User: The target is a bacterial thioesterase domain-containing protein, or possibly one domain of it, and the binder is a nanobody.

Target sequence: MNDADTRLVSVLDSIPYARFLGIKAELAGDEMTAVLPFAQHIVGNPMLPAIHGGVLGAFMEMTALAQLSVAAPMKRQPRTIDVSIEYLRSGRPQTTYARASIKKLGRRIANVHVEAWQETRSAPIATLRGLFLVAPSED

Starting nanobody: QVQLVESGGGLVQPGGRLRLSCAASGFLDRFDALQWYRQSPGTERELVAAIRVKTDKADYGDSVKGRFTISRDNAKTTVYLEMNSLKPEDTATYYCSAEGDFIRYWGRGTQVTVSS

Folding the sequences together gives this model.
Amino acid sequence: MNDADTRLVSVLDSIPYARFLGIKAELAGDEMTAVLPFAQHIVGNPMLPAIHGGVLGAFMEMTALAQLSVAAPMKRQPRTIDVSIEYLRSGRPQTTYARASIKKLGRRIANVHVEAWQETRSAPIATLRGLFLVAPSED
Amino acid sequence: QVQLVESGGGLVQPGGRLRLSCAASGFLDRFDALQWYRQSPGTERELVAAIRVKTDKADYGDSVKGRFTISRDNAKTTVYLEMNSLKPEDTATYYCSAEGDFIRYWGRGTQVTVSS
Repeated sequence: MNDADTRLVSVLDSIPYARFLGIKAELAGDEMTAVLPFAQHIVGNPMLPAIHGGVLGAFMEMTALAQLSVAAPMKRQPRTIDVSIEYLRSGRPQTTYARASIKKLGRRIANVHVEAWQETRSAPIATLRGLFLVAPSED
Repeated sequence: QVQLVESGGGLVQPGGRLRLSCAASGFLDRFDALQWYRQSPGTERELVAAIRVKTDKADYGDSVKGRFTISRDNAKTTVYLEMNSLKPEDTATYYCSAEGDFIRYWGRGTQVTVSS
């Protein structure tokens, strides 16, 4: 049986950058929170210690892909069509969290929003809105 | 899906002992690390003890070092926390955690209350 844990691992394992960044998913019941641990190699400029915007963007995109994989079995792994990212404040050199909300899961297209935060979810440091190519298994 | 279920919490007097158990729904050797965390209302969840699956190396938070012992039983797929010399400051909800490839699992917690 293709359960949600197996699909989640499979999607993240298919993205070498996820392993390079040390990305984890935390599961508590049916809630998934993605975790980007802090490491020196994700800082863009050591004189300005902030997480590189490209790293944060990739993290949120991978969070969306992981959430889609958890939500339903797929004939093919989800793929990004288009994303729009807002960087609201600098990411400090500390752990970053993200959660995705699937706004619509259609037969071919999914609309997913992601919020990333460090201290509190109510004060996100960045957001992503995206369209993803999906192929849910029947029903 | 992996499930973790804690048990063994309760009310105990200062200086007392408790043993917490965390039953896992699968083999423990699939994980990299097993941990106990605790949280009091209004505080952040703090690491109490961790054990590395490959090496059995244990690490402890400073406030519990010497008083608590983490161990595991692979045959019973269970993680333990032996708590001795309990103090009122140890009052918290205790959570079992298992960390594997890409995924960290959390239990629902068990309440420990140390009060006279």

Where is the site?

Expert: It lies near the target's N-terminus, where a helical surface bearing Asp5, Leu8, Val9, Leu12, Asp13 and Arg19 adjoins a strand running from Lys24 to Ala28. The nanobody's CDR3 pairs with that strand through backbone hydrogen bonds. Numbering is sequential along each chain, not an antibody scheme. All structures and binding outcomes here are computed, not measured.

User: The first step is F102Y. What does it do?

Expert: Phe102 in CDR3 packs against target Val9, Leu12, Asp13, Ala18 and Arg19. With tyrosine, the modelled interaction gets stronger, making this the baseline. The ring loses target Ala18 and Arg19 but gains a hydrogen bond to Asp13. That bond may explain the gain, although neighboring binder residues lose their links to target Lys24 and Arg19.

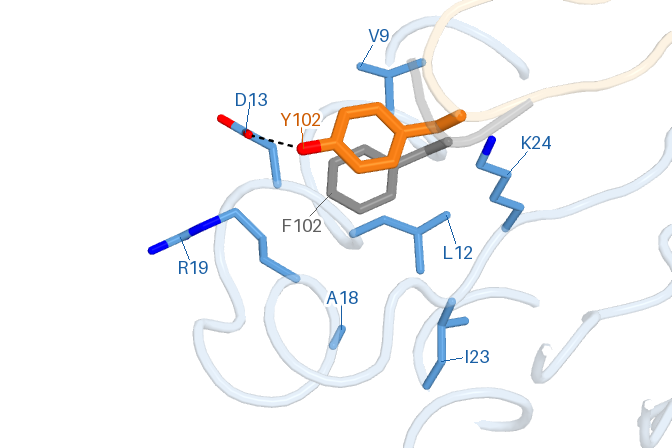
F102Y is shown with target residues including Asp13 and Arg19, with the old side chain gray, the new one orange and the target's residues blue. Only one of the repeated predictions is pictured each time, with dashes for its possible hydrogen bonds; the text follows the consensus of the predictions, so the two can differ.

User: What about Y102L with I103F?

Expert: Tyr102 sits against target Val9, Leu12 and Asp13, and its CDR3 neighbor Ile103 against Asp5, Leu8, Val9 and Leu27. The pair is predicted to be very damaging, and no reliable pose emerges. Leucine may cover too little surface, or phenylalanine may crowd the space isoleucine fills.

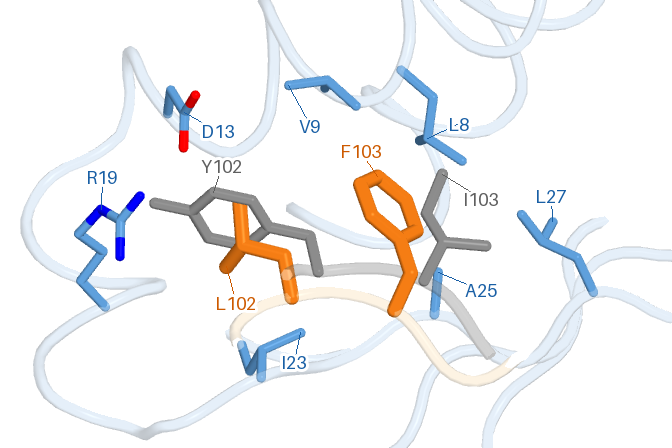
Y102L and I103F are shown near target Leu8, Val9, Asp13 and Leu27.

User: And Y102W with I103N?

Expert: These replace the same tyrosine beside target Asp13 and isoleucine beside target Leu8 and Leu27. The modelled interaction gets far weaker, and the binder's placement is uncertain. A polar amide probably suits those leucines poorly, though tryptophan's bulk could also contribute.

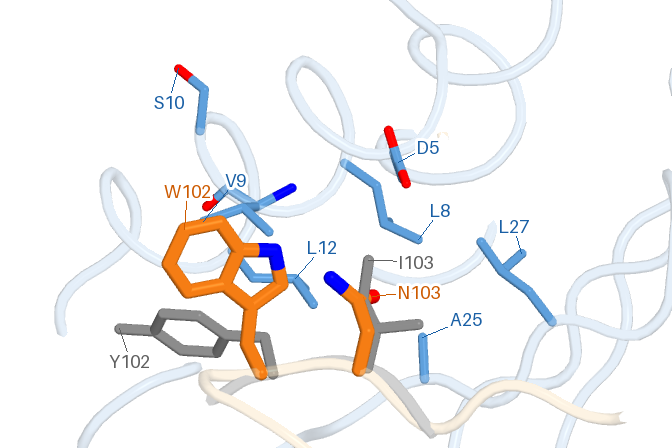
Y102W and I103N are laid onto the earlier design's pose, near target Leu8, Val9, Leu12 and Leu27.

User: How does Y102N with I103T fare?

Expert: The ring on target Leu12 and the isoleucine on target Leu8 both give way to small polar residues. This is predicted to be severely damaging, with no dependable binding arrangement. Losing so much nonpolar surface is a plausible cause. The baseline keeps Tyr102 and Ile103.

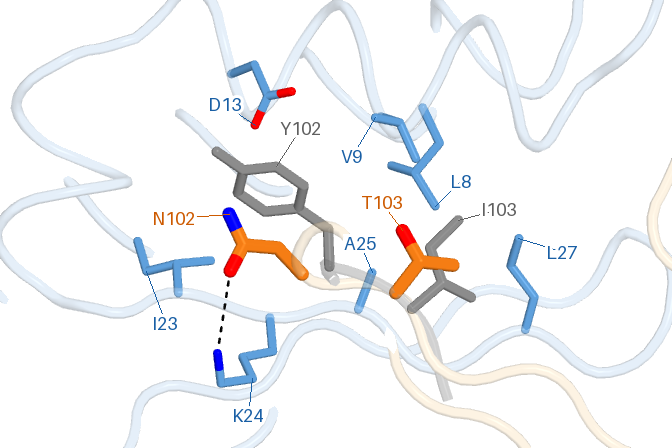
Y102N and I103T appear with target Leu8, Val9, Asp13 and Leu27.

User: What if I103T comes with Y105F?

Expert: Ile103 touches target Asp5, Leu8, Val9 and Leu27, while Tyr105, also in CDR3, packs on Asp5 and Leu27 and hydrogen-bonds to Asp5. The modelled interaction weakens, so neither substitution stays. Thr103 reaches only the two target leucines, and Phe105 keeps its packing but cannot make the hydrogen bond. Either loss could matter.

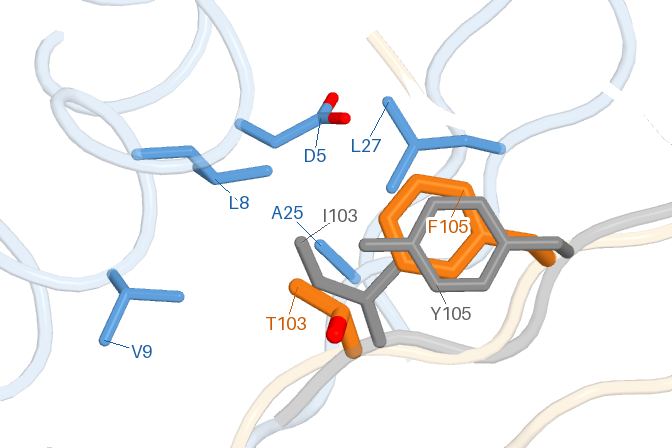
I103T and Y105F are drawn beside target Asp5, Leu8, Val9 and Leu27.

User: What does R30W do in CDR1?

Expert: Binder Arg30 has no consistent contact with the target in this baseline. Tryptophan is predicted to be damaging and is dropped. It rests on target Met1, and binder Glu99 and Gly100 regain their links to target Lys24, so the contacts do not explain the decline.

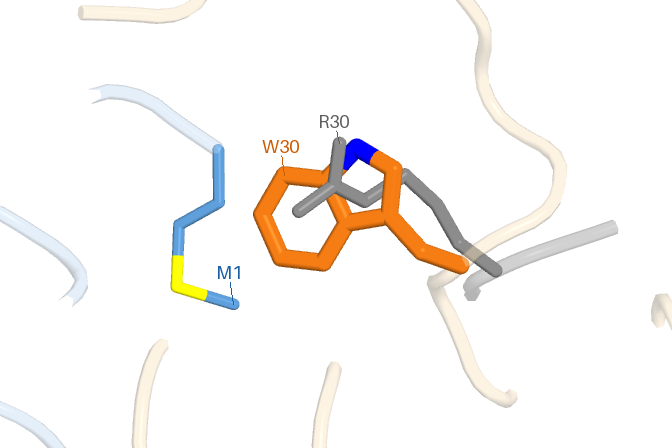
R30W is shown with target Met1.

User: Next is Y102F with R104E.

Expert: Tyr102 hydrogen-bonds to target Asp13, and Arg104 in CDR3 forms a salt bridge with target Glu26 while its backbone pairs with Ala25 and Leu27. The modelled interaction gets weaker, leaving the baseline unchanged. Phe102 trades the hydrogen bond for wider packing. Glu104 keeps the backbone pairing but puts a negative charge beside target Glu26. Repulsion may contribute, even though binder Arg45 now bridges to that glutamate.

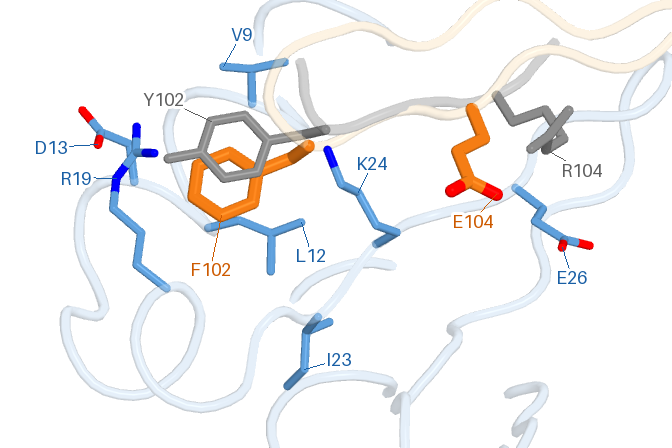
Y102F and R104E are shown near target Asp13, Arg19, Lys24 and Glu26.

User: And Y105R alone?

Expert: Tyr105 lies against target Asp5 and Leu27, hydrogen-bonding to the aspartate. Arginine is predicted to be highly advantageous and joins the baseline. It keeps both packing contacts, forms a salt bridge with target Asp5 and hydrogen-bonds to the backbone of target Gly29. Its long chain and positive tip seem well matched to a leucine beside an acid. Binder Arg30 also now engages target Asp5 and Thr6, while Tyr102 loses target Val9.

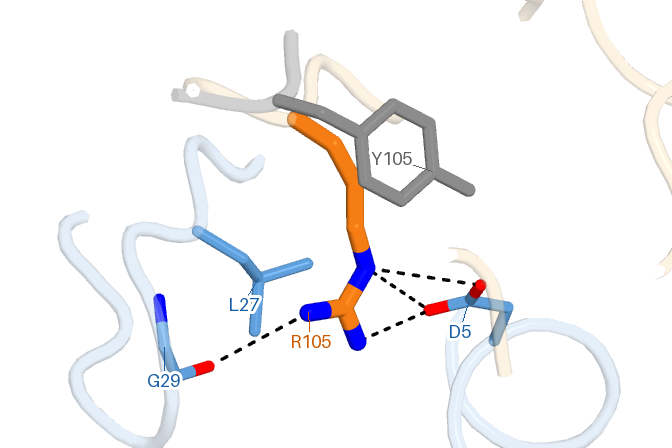
Y105R is drawn with target Asp5, Leu27 and Gly29.

User: What follows from I103D with R104L?

Expert: Ile103 covers the target's patch of Leu8, Val9 and Leu27, and Arg104 bridges to target Glu26. The modelled interaction becomes much weaker, with no trustworthy pose, and both are discarded. Aspartate would put a charge against nonpolar residues and near target Asp5, while leucine cannot form the salt bridge. Their separate costs are unknown.

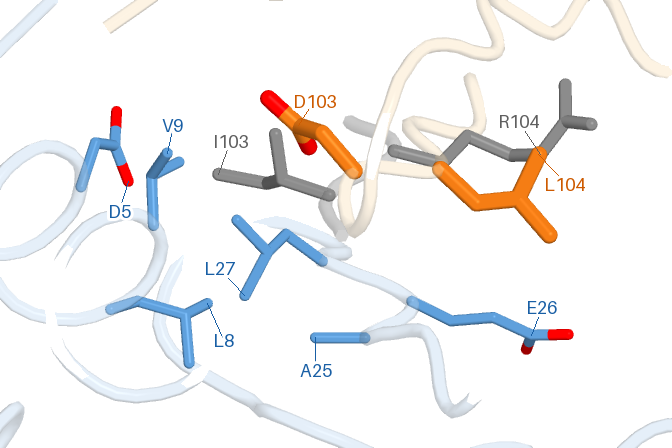
I103D and R104L appear near target Asp5, Leu8, Glu26 and Leu27.

User: What does R30W do on this baseline?

Expert: Binder Arg30 now packs on target Asp5 and Thr6 and hydrogen-bonds to Thr6. The substitution is again predicted to be damaging, so arginine stays. Trp30 touches target Asp5 and Val9 but loses Thr6. Since tryptophan also hurts when there is no hydrogen bond to lose, removing a positive charge near this acidic region may be the shared cause.

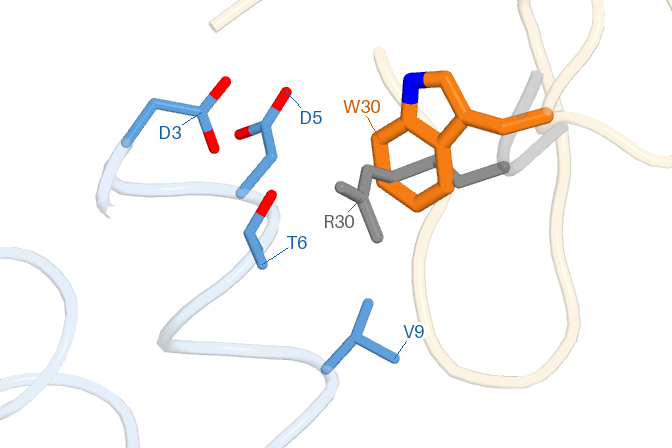
R30W is shown beside target Asp3, Asp5, Thr6 and Val9.

User: How about D29G with Y102F?

Expert: Binder Asp29 in CDR1 makes no lasting target contact, while Tyr102 now packs on target Leu12, Asp13 and Arg19 and hydrogen-bonds to the last two. The modelled interaction gets stronger, and both substitutions enter the baseline. Binder Gly29 makes no stable contact either, and Phe102 gives up those hydrogen bonds but adds target Ala18. Binder Gln1 and Phe31 pick up target Ala4 and Asp5, respectively. Glycine may let CDR1 settle, or removing an acid may help, but neither substitution can be credited alone.

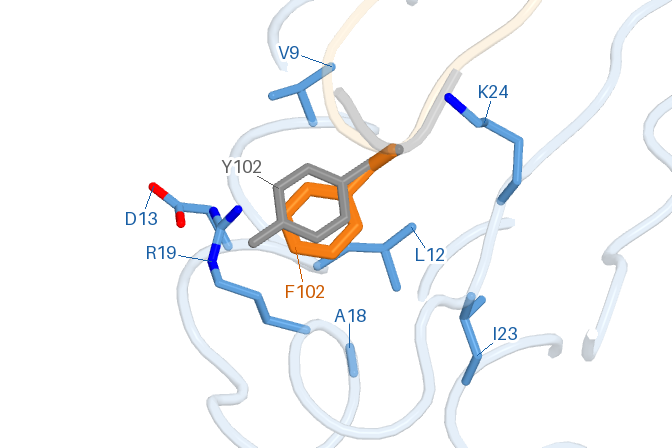
Y102F is drawn with target Leu12, Asp13, Ala18 and Arg19.

User: What happens with D101L and R104K?

Expert: Asp101 in CDR3 forms a salt bridge with target Arg19 but sits near the like-charged Asp13, and Arg104 bridges to target Glu26. The pair is predicted to be tolerated, with essentially no change, and the baseline stands. Leu101 only grazes the target, while Lys104 keeps the packing and backbone bonds without the salt bridge. Relief of repulsion may offset the lost bridges, or they may contribute little.

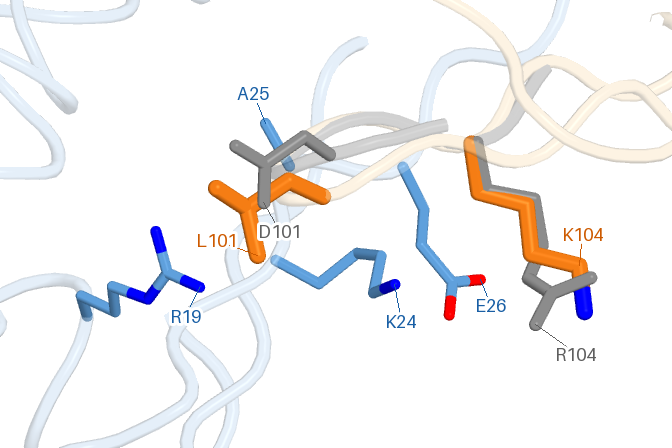
D101L and R104K are shown with target Arg19, Lys24, Ala25 and Glu26.

User: And R30E?

Expert: Binder Arg30 lies against target Asp5, Thr6 and Val9, with its hydrogen bond to Thr6. Reversing the charge weakens the modelled interaction, so arginine remains. Glu30 touches only target Met1, and binder Val2 and Phe31 lose their contacts with target Asp5. This fits the idea that the acidic region prefers a positive partner.

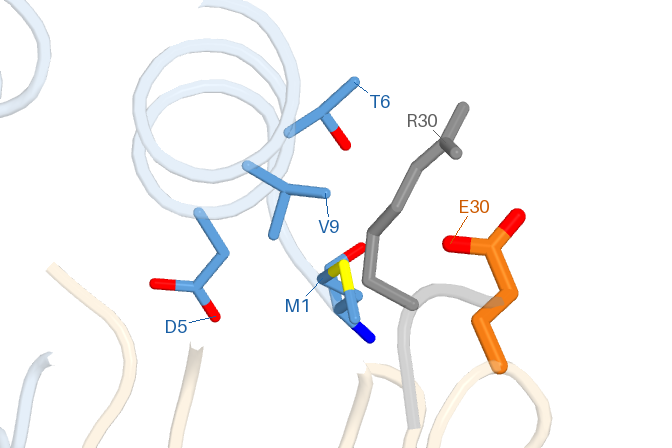
R30E appears with target Met1, Asp5, Thr6 and Val9.

User: What about R30T with I103A?

Expert: Arg30 contacts target Asp5, Thr6 and Val9, and Ile103 packs on target Asp5, Leu8, Val9 and Leu27. Shrinking both is predicted to be damaging, and neither is kept. Thr30 retains target Thr6 and Val9 but loses Asp5 and the hydrogen bond, while Ala103 hardly reaches its neighbors. Both lost charge and an underfilled patch could contribute.

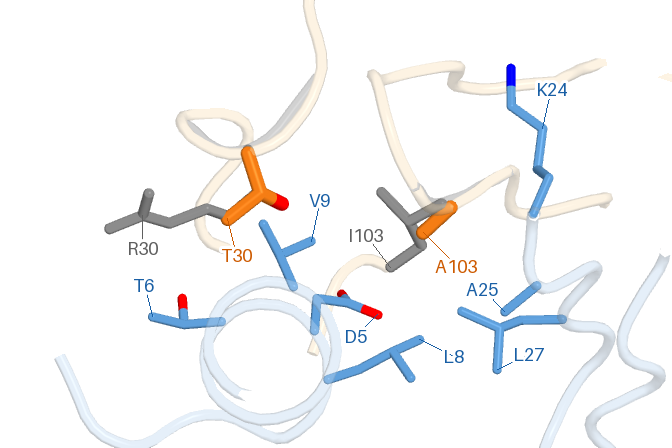
R30T and I103A are drawn near target Asp5, Thr6, Leu8, Val9 and Leu27.

User: What does R105L do?

Expert: Arg105 packs on target Asp5 and Leu27, bridges to Asp5 and hydrogen-bonds to the target's Gly29 backbone. With leucine, the modelled interaction gets weaker, so the baseline holds. Leu105 keeps only target Leu27. Binder Gln1 picks up target Asp5 and Gly29, but apparently cannot replace a charged partner there.

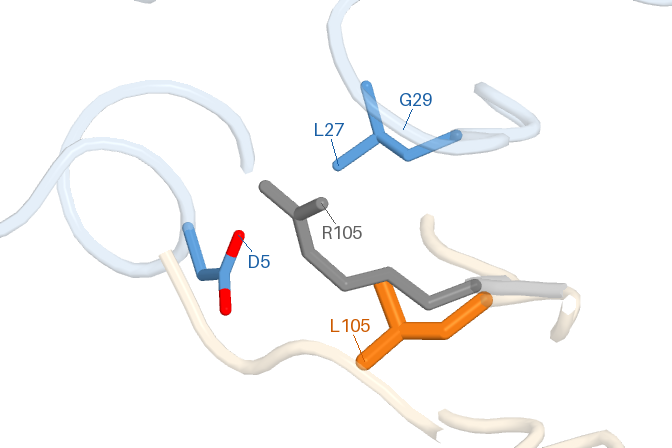
R105L is shown with target Asp5, Leu27 and Gly29.

User: And G100Q?

Expert: Gly100 in CDR3 makes a backbone hydrogen bond to target Lys24. Glutamine is predicted to be very damaging and is not carried forward. Gln100 merely brushes target Met1, the bond to Lys24 passes to binder Asp101, and binder Val2 and Arg30 lose contacts with target Asp5. The loop may need glycine's small size or backbone freedom to sit properly.

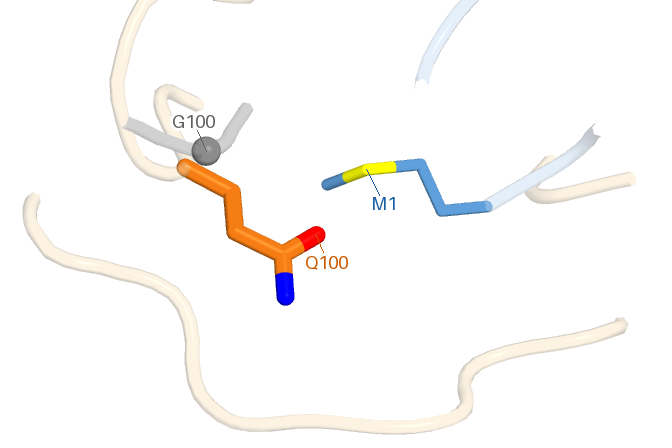
G100Q is drawn with target Met1.

User: Which design is best overall?

Expert: It is the one carrying D29G and Y105R, with position 102 back at phenylalanine. Its modelled interaction is far stronger than the starting nanobody's, and its interface is predicted with confidence.

Final sequence: QVQLVESGGGLVQPGGRLRLSCAASGFLGRFDALQWYRQSPGTERELVAAIRVKTDKADYGDSVKGRFTISRDNAKTTVYLEMNSLKPEDTATYYCSAEGDFIRRWGRGTQVTVSS

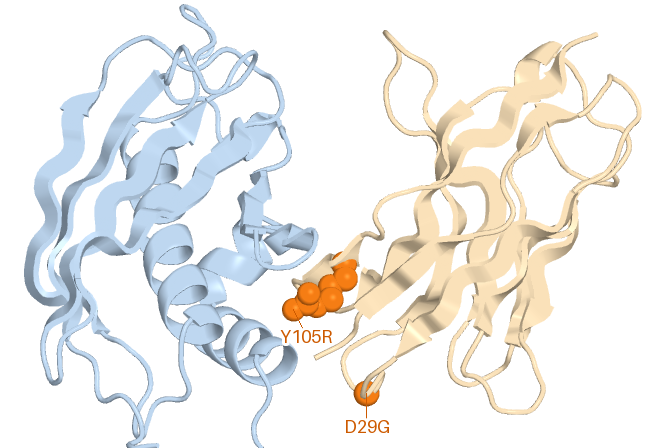
The whole final complex is shown with the target pale blue, the binder pale orange and the side chains that differ from the start as orange spheres.

User: So what does this target want from a binder?

Expert: The predictions favor a CDR3 whose backbone pairs with target Ala25 and Leu27, with glycine at binder position 100. They favor phenylalanine or tyrosine at 102, against target Leu12 and Asp13, and isoleucine at 103, against target Leu8, Val9 and Leu27. Every replacement of Ile103 fares worse, though always alongside another substitution.

The clearest predicted gain comes from arginine at binder position 105, facing target Asp5, and arginine is also preferred at 30, beside target Thr6. Binder position 104 appears to accept arginine or lysine opposite target Glu26, while 101 seems less demanding. Glycine at binder position 29 is supported only together with Phe102.

The predictions argue against acids at binder positions 30, 103 and 104, small or polar residues at 103, tryptophan at 30, leucine at 105 and glutamine at 100.